Our target is acyl-coenzyme A thioesterase 13 from ticks (Ixodoidea), or possibly one domain of it. The site we'll look at lies near its N-terminus, where helical segments run beside β-strands. Our minibinder has 63 residues and two helices.

Target sequence: MAAYTLDGVRQLLQRVVSSGTFTRHFEAVRIVSAGDGKCTAEVTVNENILNNLGTMQGSFSASLVDVISTYALLTLRDVRNVSVDMNMSYVDKAVLGDMVLVEATTTKVGRSTAFLTVDIRNKKTGRLLVKGLHTKHLLNNMDYLGNKLESGATPAASSKA

Starting binder: MRRLTEAEYEREADRLQRRSFRLSRAYFRVKRSPRGDPGLAARLYRAWLRALRAYYALYDRRN

Predicted complex (target, then binder):
Amino acid sequence: MAAYTLDGVRQLLQRVVSSGTFTRHFEAVRIVSAGDGKCTAEVTVNENILNNLGTMQGSFSASLVDVISTYALLTLRDVRNVSVDMNMSYVDKAVLGDMVLVEATTTKVGRSTAFLTVDIRNKKTGRLLVKGLHTKHLLNNMDYLGNKLESGATPAASSKA
Amino acid sequence: MRRLTEAEYEREADRLQRRSFRLSRAYFRVKRSPRGDPGLAARLYRAWLRALRAYYALYDRRN
């Protein structure tokens, strides 16, 4: 079973951060654990991710749901995947200086479909801020980075690396 | 075991993060090249991983 490790998802995040200026919002994101279909990240709300009302941007929350749930999936299956549906419930607000905990869990991985959930909470109080649901389609002929997977072959970890 | 001052922490964290960024970019430049040397890519990957692990070890001590 090909799967990303904690080091692997940390490397994926660093690739995102290092690719350009639009990804500056993710500089403060830290992956604290990953494995078994789960991925947990932390981020302290800083000035770069605030909206005009002084709370964490809803668009940044959606990006956290998208990215961190994808990493949770990758700890179970290293395949190319695309979003089919994302549902966001914005339950409460985070303000400058709050540390938020982003907890993604793979609910189910089928043959071609994966279902993931994400809770974003205030780390200190435990208060739920955002609830995300994410449905992804799996493209089983490629790994996540786009390398072809041979038909009928057992996924070979690092066979080409 | 010696505790770092906040300024020492910030300098070292910046150094490790910048090194990780440089190594990540170098790795993908070689990896994406049709004529890229697989041996060089492997060495860059290992260096990148070492720098990234050091960064997280420093971060974990702070938090």
């Amino acid at each position: 079973m090909a799967a990303y490790t904690l080091d692997g998802v940390r490397q994926l995040l660093q690739r995102v951060v290092s690719s350009g200026t639009f990804t500056r919002h993710f500089e403060a994101v830290r992956i604290v654990s990953a494995g078994d279909g789960k991925c947990t990240a932390e981020v302290t709300v800083n000035e770069n991710i605030l909206n005009n009302l002084g709370t964490m941007q809803g668009s940044f929350s959606a990006s956290l749901v998208d990215v961190i749930s994808t990493y949770a999936l990758l700890t179970l299956r290293d395949v190319r995947n695309v979003s089919v549906d994302m549902n966001m419930s914005y339950v409460d607000k985070a303000v400058l200086g709050d540390m938020v905990l982003v907890e993604a869990t793979t609910t189910k991985v089928g043959r071609s479909t994966a279902f993931l959930t994400v809770d974003i909470r205030n780390k200190k109080t435990g208060r739920l801020l955002v609830k995300g649901l994410h449905t992804k389609h799996l493209l089983n002929n490629m790994d996540y980075l786009g390398n072809k997977l041979e038909s009928g072959a057992t996924p070979a970890a690092s066979s080409k690396a | 075991m010696r505790r770092l001052t906040e300024a020492e922490y910030e300098r070292e964290a910046d150094r490790l993060q910048r090194r990780s960024f440089r190594l990540s970019r170098a790795y993908f430049r070689v990896k994406r090249s049709p004529r890229g040397d697989p041996g060089l890519a492997a060495r860059l990957y290992r260096a990148w991983l070492r720098a990234l692990r050091a960064y997280y070890a420093l971060y974990d001590r702070r938090n």

Every structure and every verdict on binding here is computed; none is measured. The starting binder has no reliable pose on the target. Each trial mutates the best binder so far, which we'll call the parent.

## Trial 1: positions 28 and 56

Phe28→Tyr/Tyr56→Val, one mutation in each helix, gives a predicted loss. The first adds a hydroxyl, and the second trades a ring for a small branched side chain. Neither design docks convincingly, so contacts can't explain the difference. We keep the starting binder.

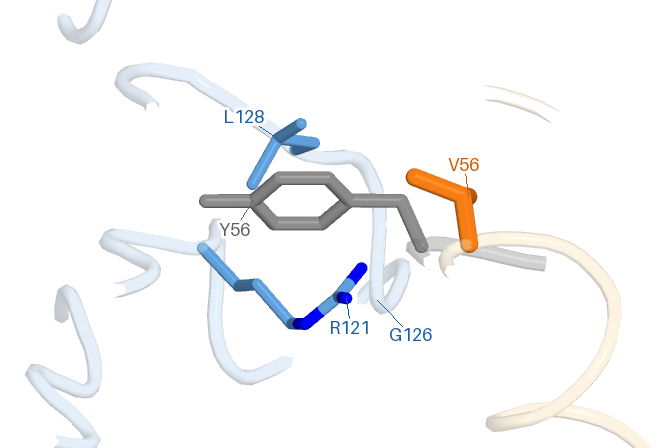
Tyr56→Val near target Arg121, Gly126 and Leu128, with the old binder overlaid on the new pose (old side chain gray, new orange, target blue). Here and below, any dashes link polar atoms that lie close in one sampled model; the text goes by what most predictions agree on, which may be fewer bonds.

## Trial 2: positions 17 and 55

Gln17→Asn/Tyr55→Phe is predicted to stabilize the complex, and becomes the parent. A credible pose now appears. Asn17, in helix 1, grazes target Gln14 and Glu27, while Phe55, in helix 2, rests against target Arg30. Arginine's flat tip and long stem can suit an aromatic ring, though either mutation could be responsible.

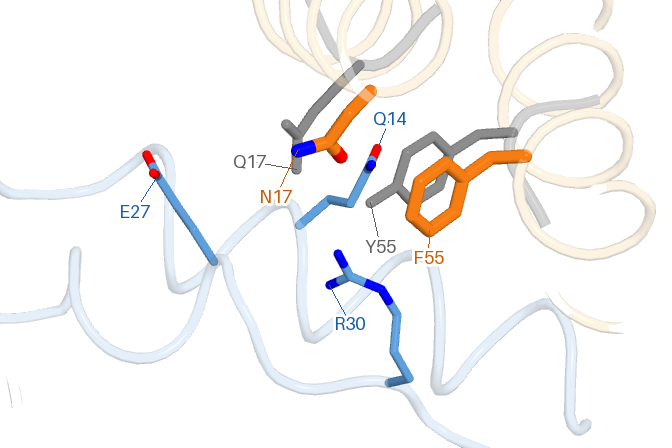
Gln17→Asn/Tyr55→Phe with target Gln14, Glu27 and Arg30.

## Trial 3: positions 49 and 56

With Leu49→Lys/Tyr56→Asp, predicted affinity decreases sharply. In the parent, Leu49 lies against target Asp7, and Tyr56 lies against target Arg10 and Arg30, hydrogen-bonding to the Ile31 backbone. Both helix 2 residues become charged, and the pose is lost. We can't separate their effects, and both are dropped.

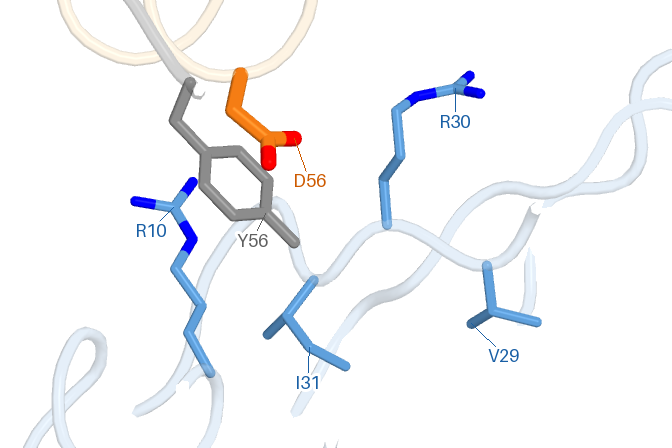
Tyr56→Asp with target Arg10, Arg30 and Ile31.

## Trial 4: positions 45 and 56

Tyr45→Phe/Tyr56→Leu brings a large predicted loss. The parent's Tyr45 hydrogen-bonds to target Gln11 and touches Ala161. The variant gives up both tyrosine hydroxyls and the ring at 56, and no dependable pose remains to show which mattered. The parent stays.

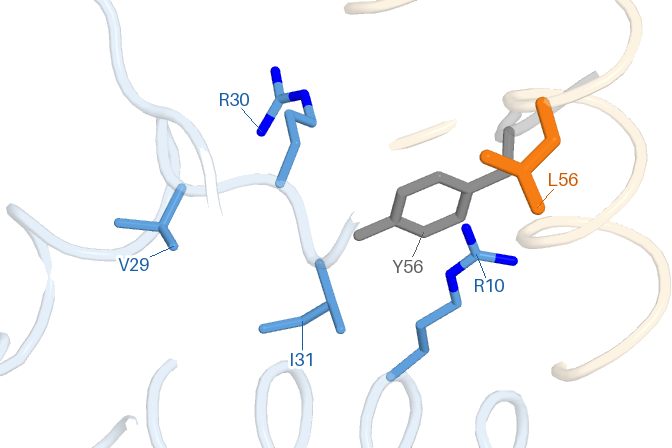
Tyr56→Leu, overlaid on the parent's pose, with target Arg10, Arg30 and Ile31.

## Trial 5: positions 21 and 48

Phe21→Asn/Trp48→Leu is predicted to destabilize the complex severely, and is discarded. Phe21 covers target Gln14 and Val17; Trp48, from the other helix, leans on target Gln11 and hydrogen-bonds to Gln14. The smaller replacements yield no clear pose, perhaps because they cover too little of this target helix.

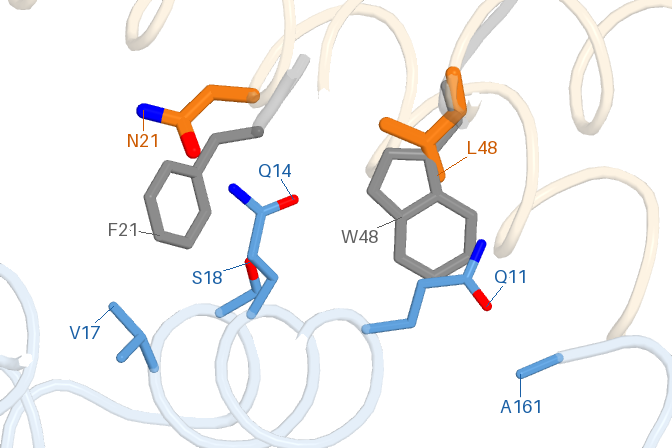
Phe21→Asn/Trp48→Leu, overlaid on the parent's pose, with target Gln11, Gln14 and Val17.

## Trial 6: positions 6, 39, 51 and 56

Glu6→Pro/Gly39→Ala/Ala51→Ser/Tyr56→Asp gives a predicted gain, and all four carry forward. The first three positions make no lasting target contact, before or after. Asp56 exchanges tyrosine's contacts for a salt bridge with target Arg10, despite the like charge of target Asp7 nearby.

The pose also shifts: binder Tyr9 gains target Glu42 and Met99, while binder Tyr45, Leu49 and Leu52 each lose a contact. Asp56 also featured in trial 3, so its companions evidently matter.

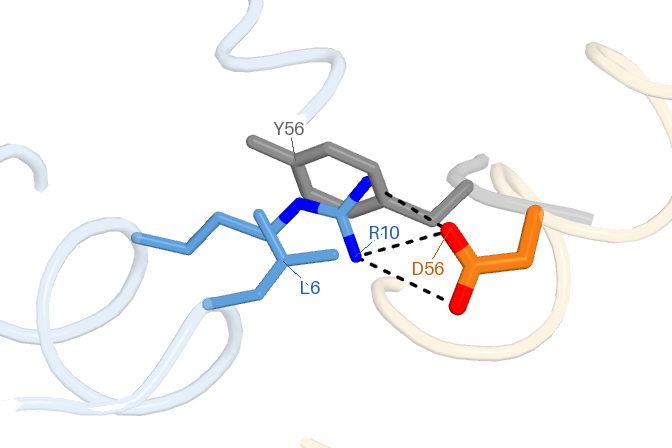
Tyr56→Asp with target Leu6 and Arg10, the old binder overlaid on the new pose.

## Trial 7: positions 10 and 45

Predicted affinity increases with Glu10→Asp/Tyr45→Lys, our new parent. The shorter acid in helix 1 keeps its salt bridge to target Arg30, hydrogen bond to Thr44 and contact with Met99, but no longer packs against Thr44. Lys45 gives up the bond to target Gln11 and just brushes Ala161, while binder Leu52 regains Gln11. These contacts don't readily explain the gain.

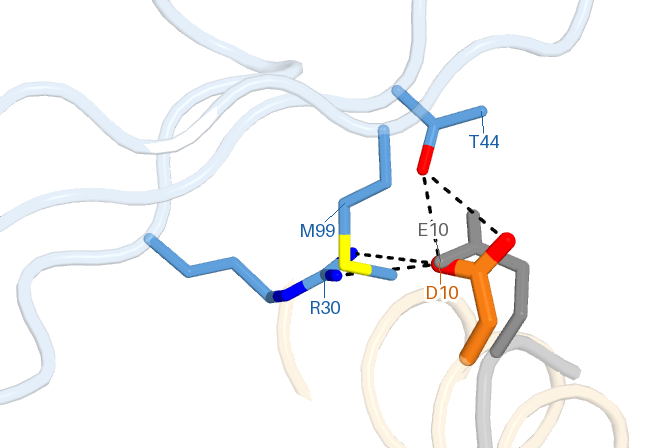
Glu10→Asp with target Arg30, Thr44 and Met99.

## Trial 8: positions 13 and 25

For Ala13→Tyr/Arg25→Trp, both in helix 1, the predicted loss is large. Ala13 sits against target Arg30, where a ring may not fit. Arg25 touches target Ser18 and pairs with Glu27, close to Arg24; tryptophan can't make that salt bridge. The pose dissolves, and we keep the parent.

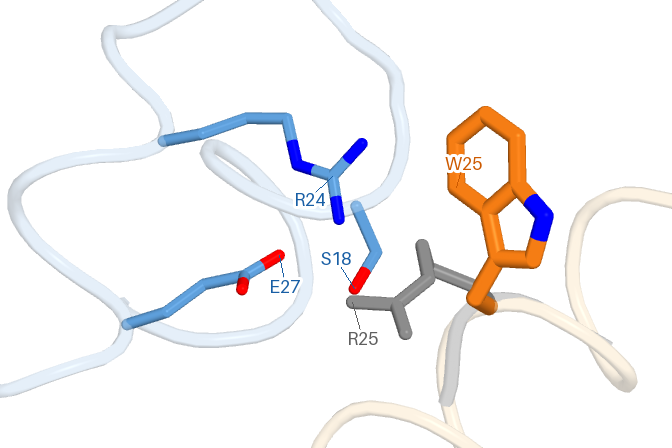
Arg25→Trp, overlaid on the parent's pose, with target Ser18, Arg24 and Glu27.

## Trial 9: positions 20 and 32

Ser20→Pro/Arg32→Glu is predicted to destabilize the complex, and is left behind. Proline loses serine's hydrogen bond to target Gln14 and may strain helix 1. Glu32 loses arginine's contact with target Ser19. Binder Ser24 and the Phe21 backbone pick up bonds to Gln14, but binder Leu52 leaves target Arg10 and Gln11.

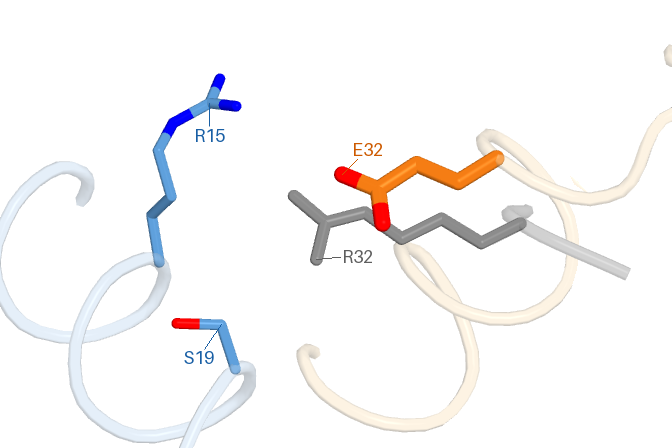
Arg32→Glu with target Arg15 and Ser19.

## Trial 10: positions 17 and 55

Predicted affinity decreases steeply with Asn17→Tyr/Phe55→Arg. By now the parent's Asn17 hydrogen-bonds to the backbone of target Glu27 and Val29, and both it and Phe55 touch target Arg30. Tyrosine probably can't copy those bonds, and Arg55 would meet a like charge. With no convincing pose, the variant is dropped.

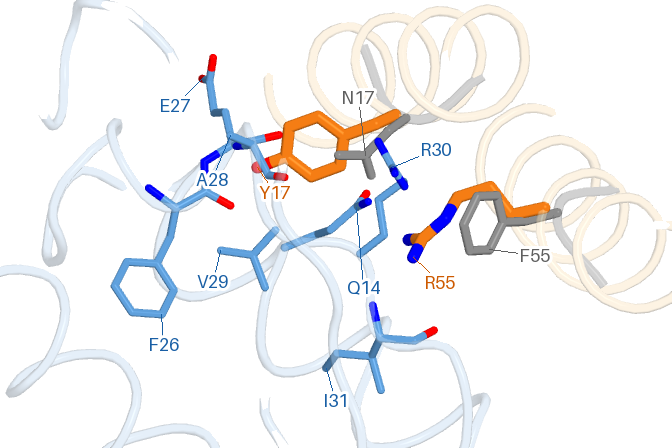
Asn17→Tyr/Phe55→Arg, overlaid on the parent's pose, with target Glu27, Val29 and Arg30.

## Trial 11: positions 17 and 52

Asn17→Arg/Leu52→Gln produces a heavy predicted loss and no settled pose. Arginine may be too long for asparagine's backbone bonds, and glutamine puts a polar group where leucine lay against target Arg10 and Gln11. The parent stands.

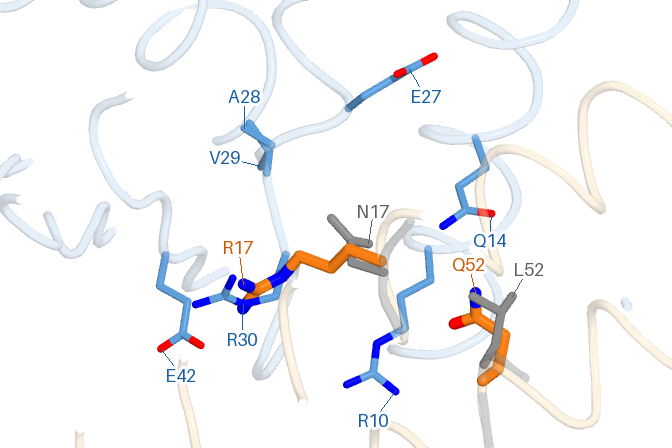
Asn17→Arg/Leu52→Gln, overlaid on the parent's pose, with target Arg10, Glu27, Val29 and Arg30.

## Trial 12: positions 25 and 56

Arg25→Leu/Asp56→Ser is predicted to destabilize the complex greatly. These neutral side chains remove one salt bridge from each helix, to target Glu27 and Arg10 respectively. That plausibly explains why the pose disappears, and we retain both charges.

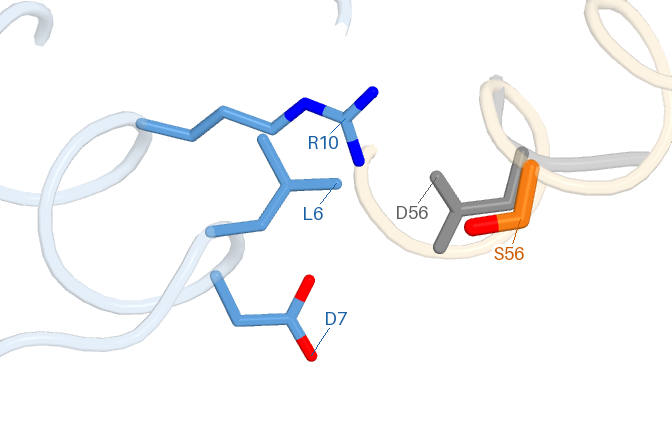
Asp56→Ser, overlaid on the parent's pose, with target Leu6, Asp7 and Arg10.

## Trial 13: positions 14 and 21

Asp14→Leu/Phe21→Lys comes out as a large predicted loss, with no reliable pose. Binder Asp14 only skims target Arg30, whereas Phe21 spans target Gln14, Val17 and Glu27. Losing the ring looks the likelier cause, though it isn't tested alone. Neither mutation is kept.

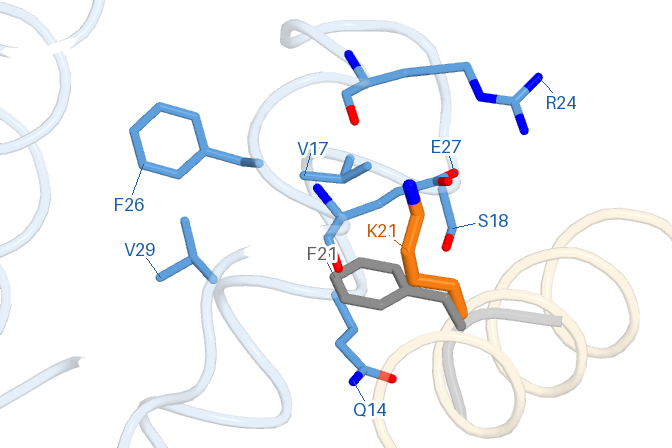
Phe21→Lys, overlaid on the parent's pose, with target Gln14, Val17 and Glu27.

## Trial 14: positions 21 and 28

Under Phe21→Ser/Phe28→Gln, predicted affinity decreases drastically. Helix 1 gives up two rings, the one over target Val17 and the one against target Arg15. Polar replacements presumably bury less surface. The variant finds no firm pose, so the parent remains.

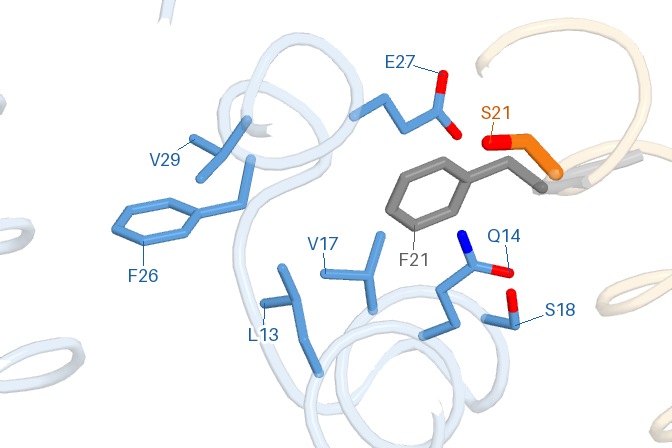
Phe21→Ser, overlaid on the parent's pose, with target Leu13, Gln14, Val17 and Glu27.

## Trial 15: positions 49 and 58

Leu49→Phe/Leu58→Ala is predicted to stabilize the complex greatly, and takes over as parent. Phe49 meets target Gln11 as leucine did, perhaps with a broader face; position 58 has no steady contact either way.

Elsewhere, binder Asp10, Phe21 and Phe28 gain packing against target Thr44, Leu13 and Ser18 respectively. Binder Ser24 and Arg25 let go of Ser18, and Leu52 of target Arg10. Helix 1 may be seating better, but we can't credit either mutation alone.

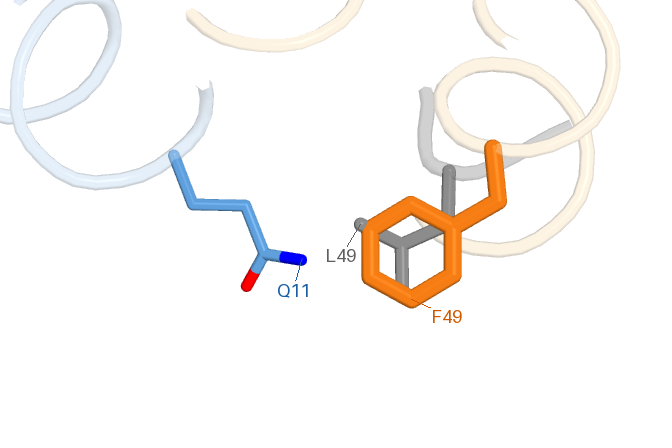
Leu49→Phe with target Gln11.

## Trial 16: positions 17 and 21

Asn17→Tyr/Phe21→Met gives a steep predicted loss, though a pose survives. Tyr17 still touches target Arg30, but trades the Glu27 and Val29 backbone bonds for one to Ile31. Met21 keeps target Gln14 and Glu27 yet misses Leu13 and Val17, the hydrophobic part of the patch. New contacts from binder Ser24, Arg32 and Phe49 apparently can't compensate, and we keep the parent.

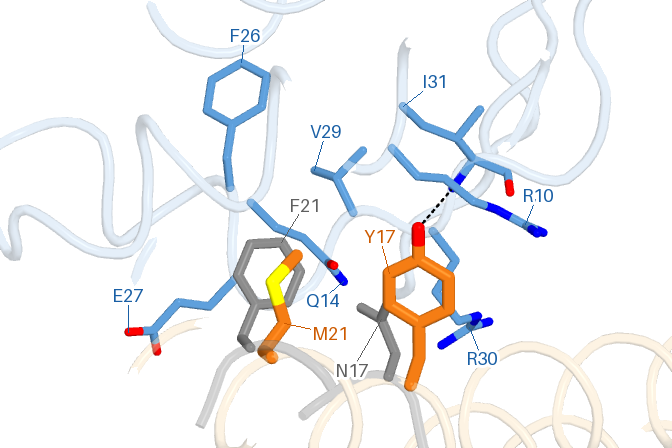
Asn17→Tyr/Phe21→Met with target Gln14, Glu27, Val29, Arg30 and Ile31.

## Trial 17: positions 21 and 25

Phe21→Val/Arg25→Ala is predicted to destabilize the complex badly, leaving no clear pose. Valine is hydrophobic but probably too short to fill phenylalanine's place, and alanine forfeits the salt bridge to target Glu27. Both are discarded.

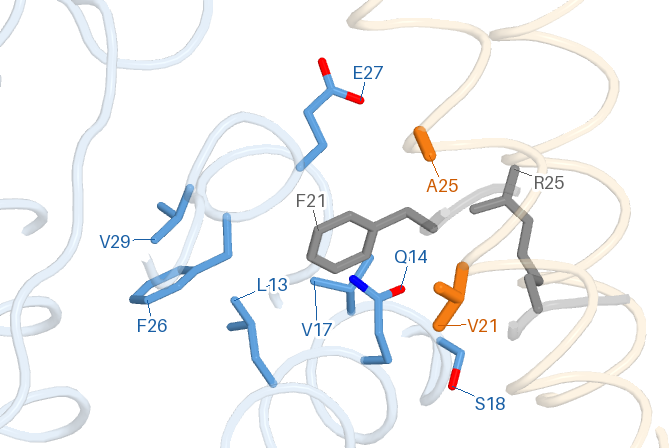
Phe21→Val/Arg25→Ala with target Leu13, Gln14, Val17 and Glu27.

## Trial 18: positions 10 and 24

Predicted affinity decreases sharply for Asp10→Ser/Ser24→Ala, and the pose is lost. Ser24 scarcely reaches target Gln14, whereas Asp10 engages target Arg30, Thr44 and Met99. The missing carboxylate is therefore the likelier cause. The parent stays.

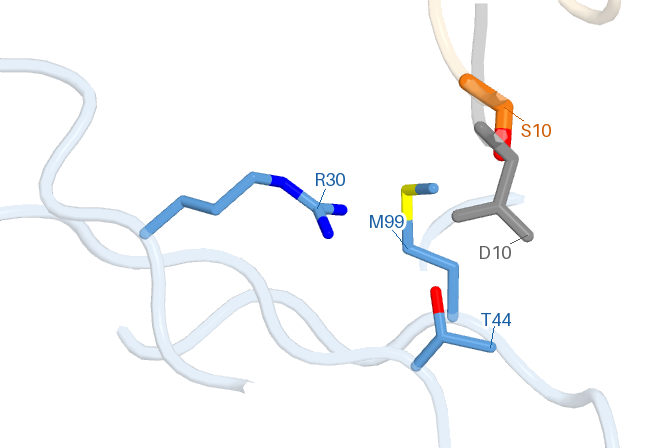
Asp10→Ser with target Arg30, Thr44 and Met99.

## Trial 19: positions 17 and 53

Asn17→Leu/Arg53→Tyr yields a large predicted loss and is dropped. Leucine is close to asparagine in size, but its side chain can't hydrogen-bond to the target backbone. Tyrosine removes Arg53's salt bridge to target Asp7, along with a like-charge encounter with Arg10. Either lost attraction could explain why no credible pose remains.

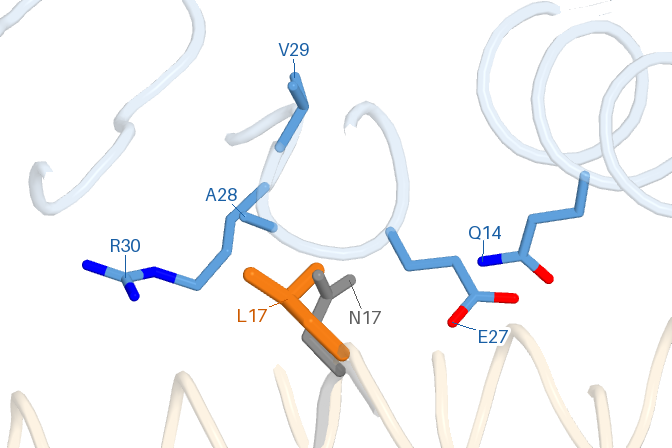
Asn17→Leu, overlaid on the parent's pose, with target Glu27, Val29 and Arg30.

## What the target asks of a binder

The best design comes from trial 15 and accumulates the mutations of trials 2, 6, 7 and 15. It has a confidently modelled interface and a large predicted gain over the start.

Final binder: MRRLTPAEYDREADRLNRRSFRLSRAYFRVKRSPRGDPALAARLKRAWFRSLRAFDAAYDRRN

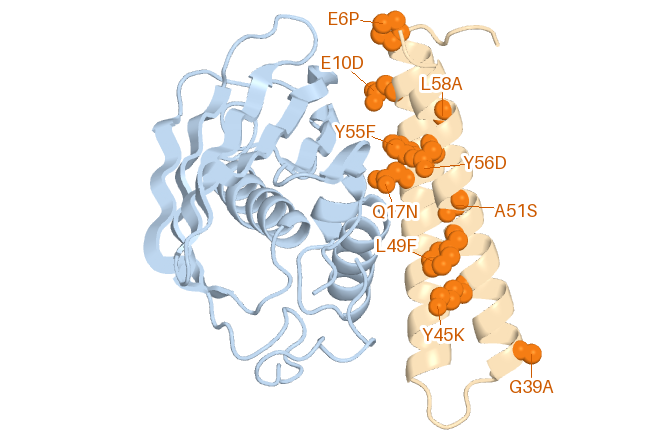
The final complex, target pale blue and binder pale orange, with side chains that differ from the start as orange spheres.

Mutations always came in groups, so advice on single positions is inference. In helix 1, the predictions favor an acid at 10 for target Arg30 and Thr44, a small residue at 13, and asparagine at 17 for the target backbone at Glu27 and Val29. They favor phenylalanine at 21 over target Leu13 and Val17, and arginine at 25 for Glu27. Binder Tyr9, Ser20, Phe28 and Arg32 extend this face.

In helix 2, they favor aromatic side chains: Trp48 and Phe49 against target Gln11, and Phe55 against target Arg30 and Val32. Binder Arg53 and Asp56 complement target Asp7 and Arg10.

The predictions argue against bulky or nonpolar replacements at 17, giving up the ring at 21, a positive charge at 55, and stripping the charges from 10, 25, 53 or 56.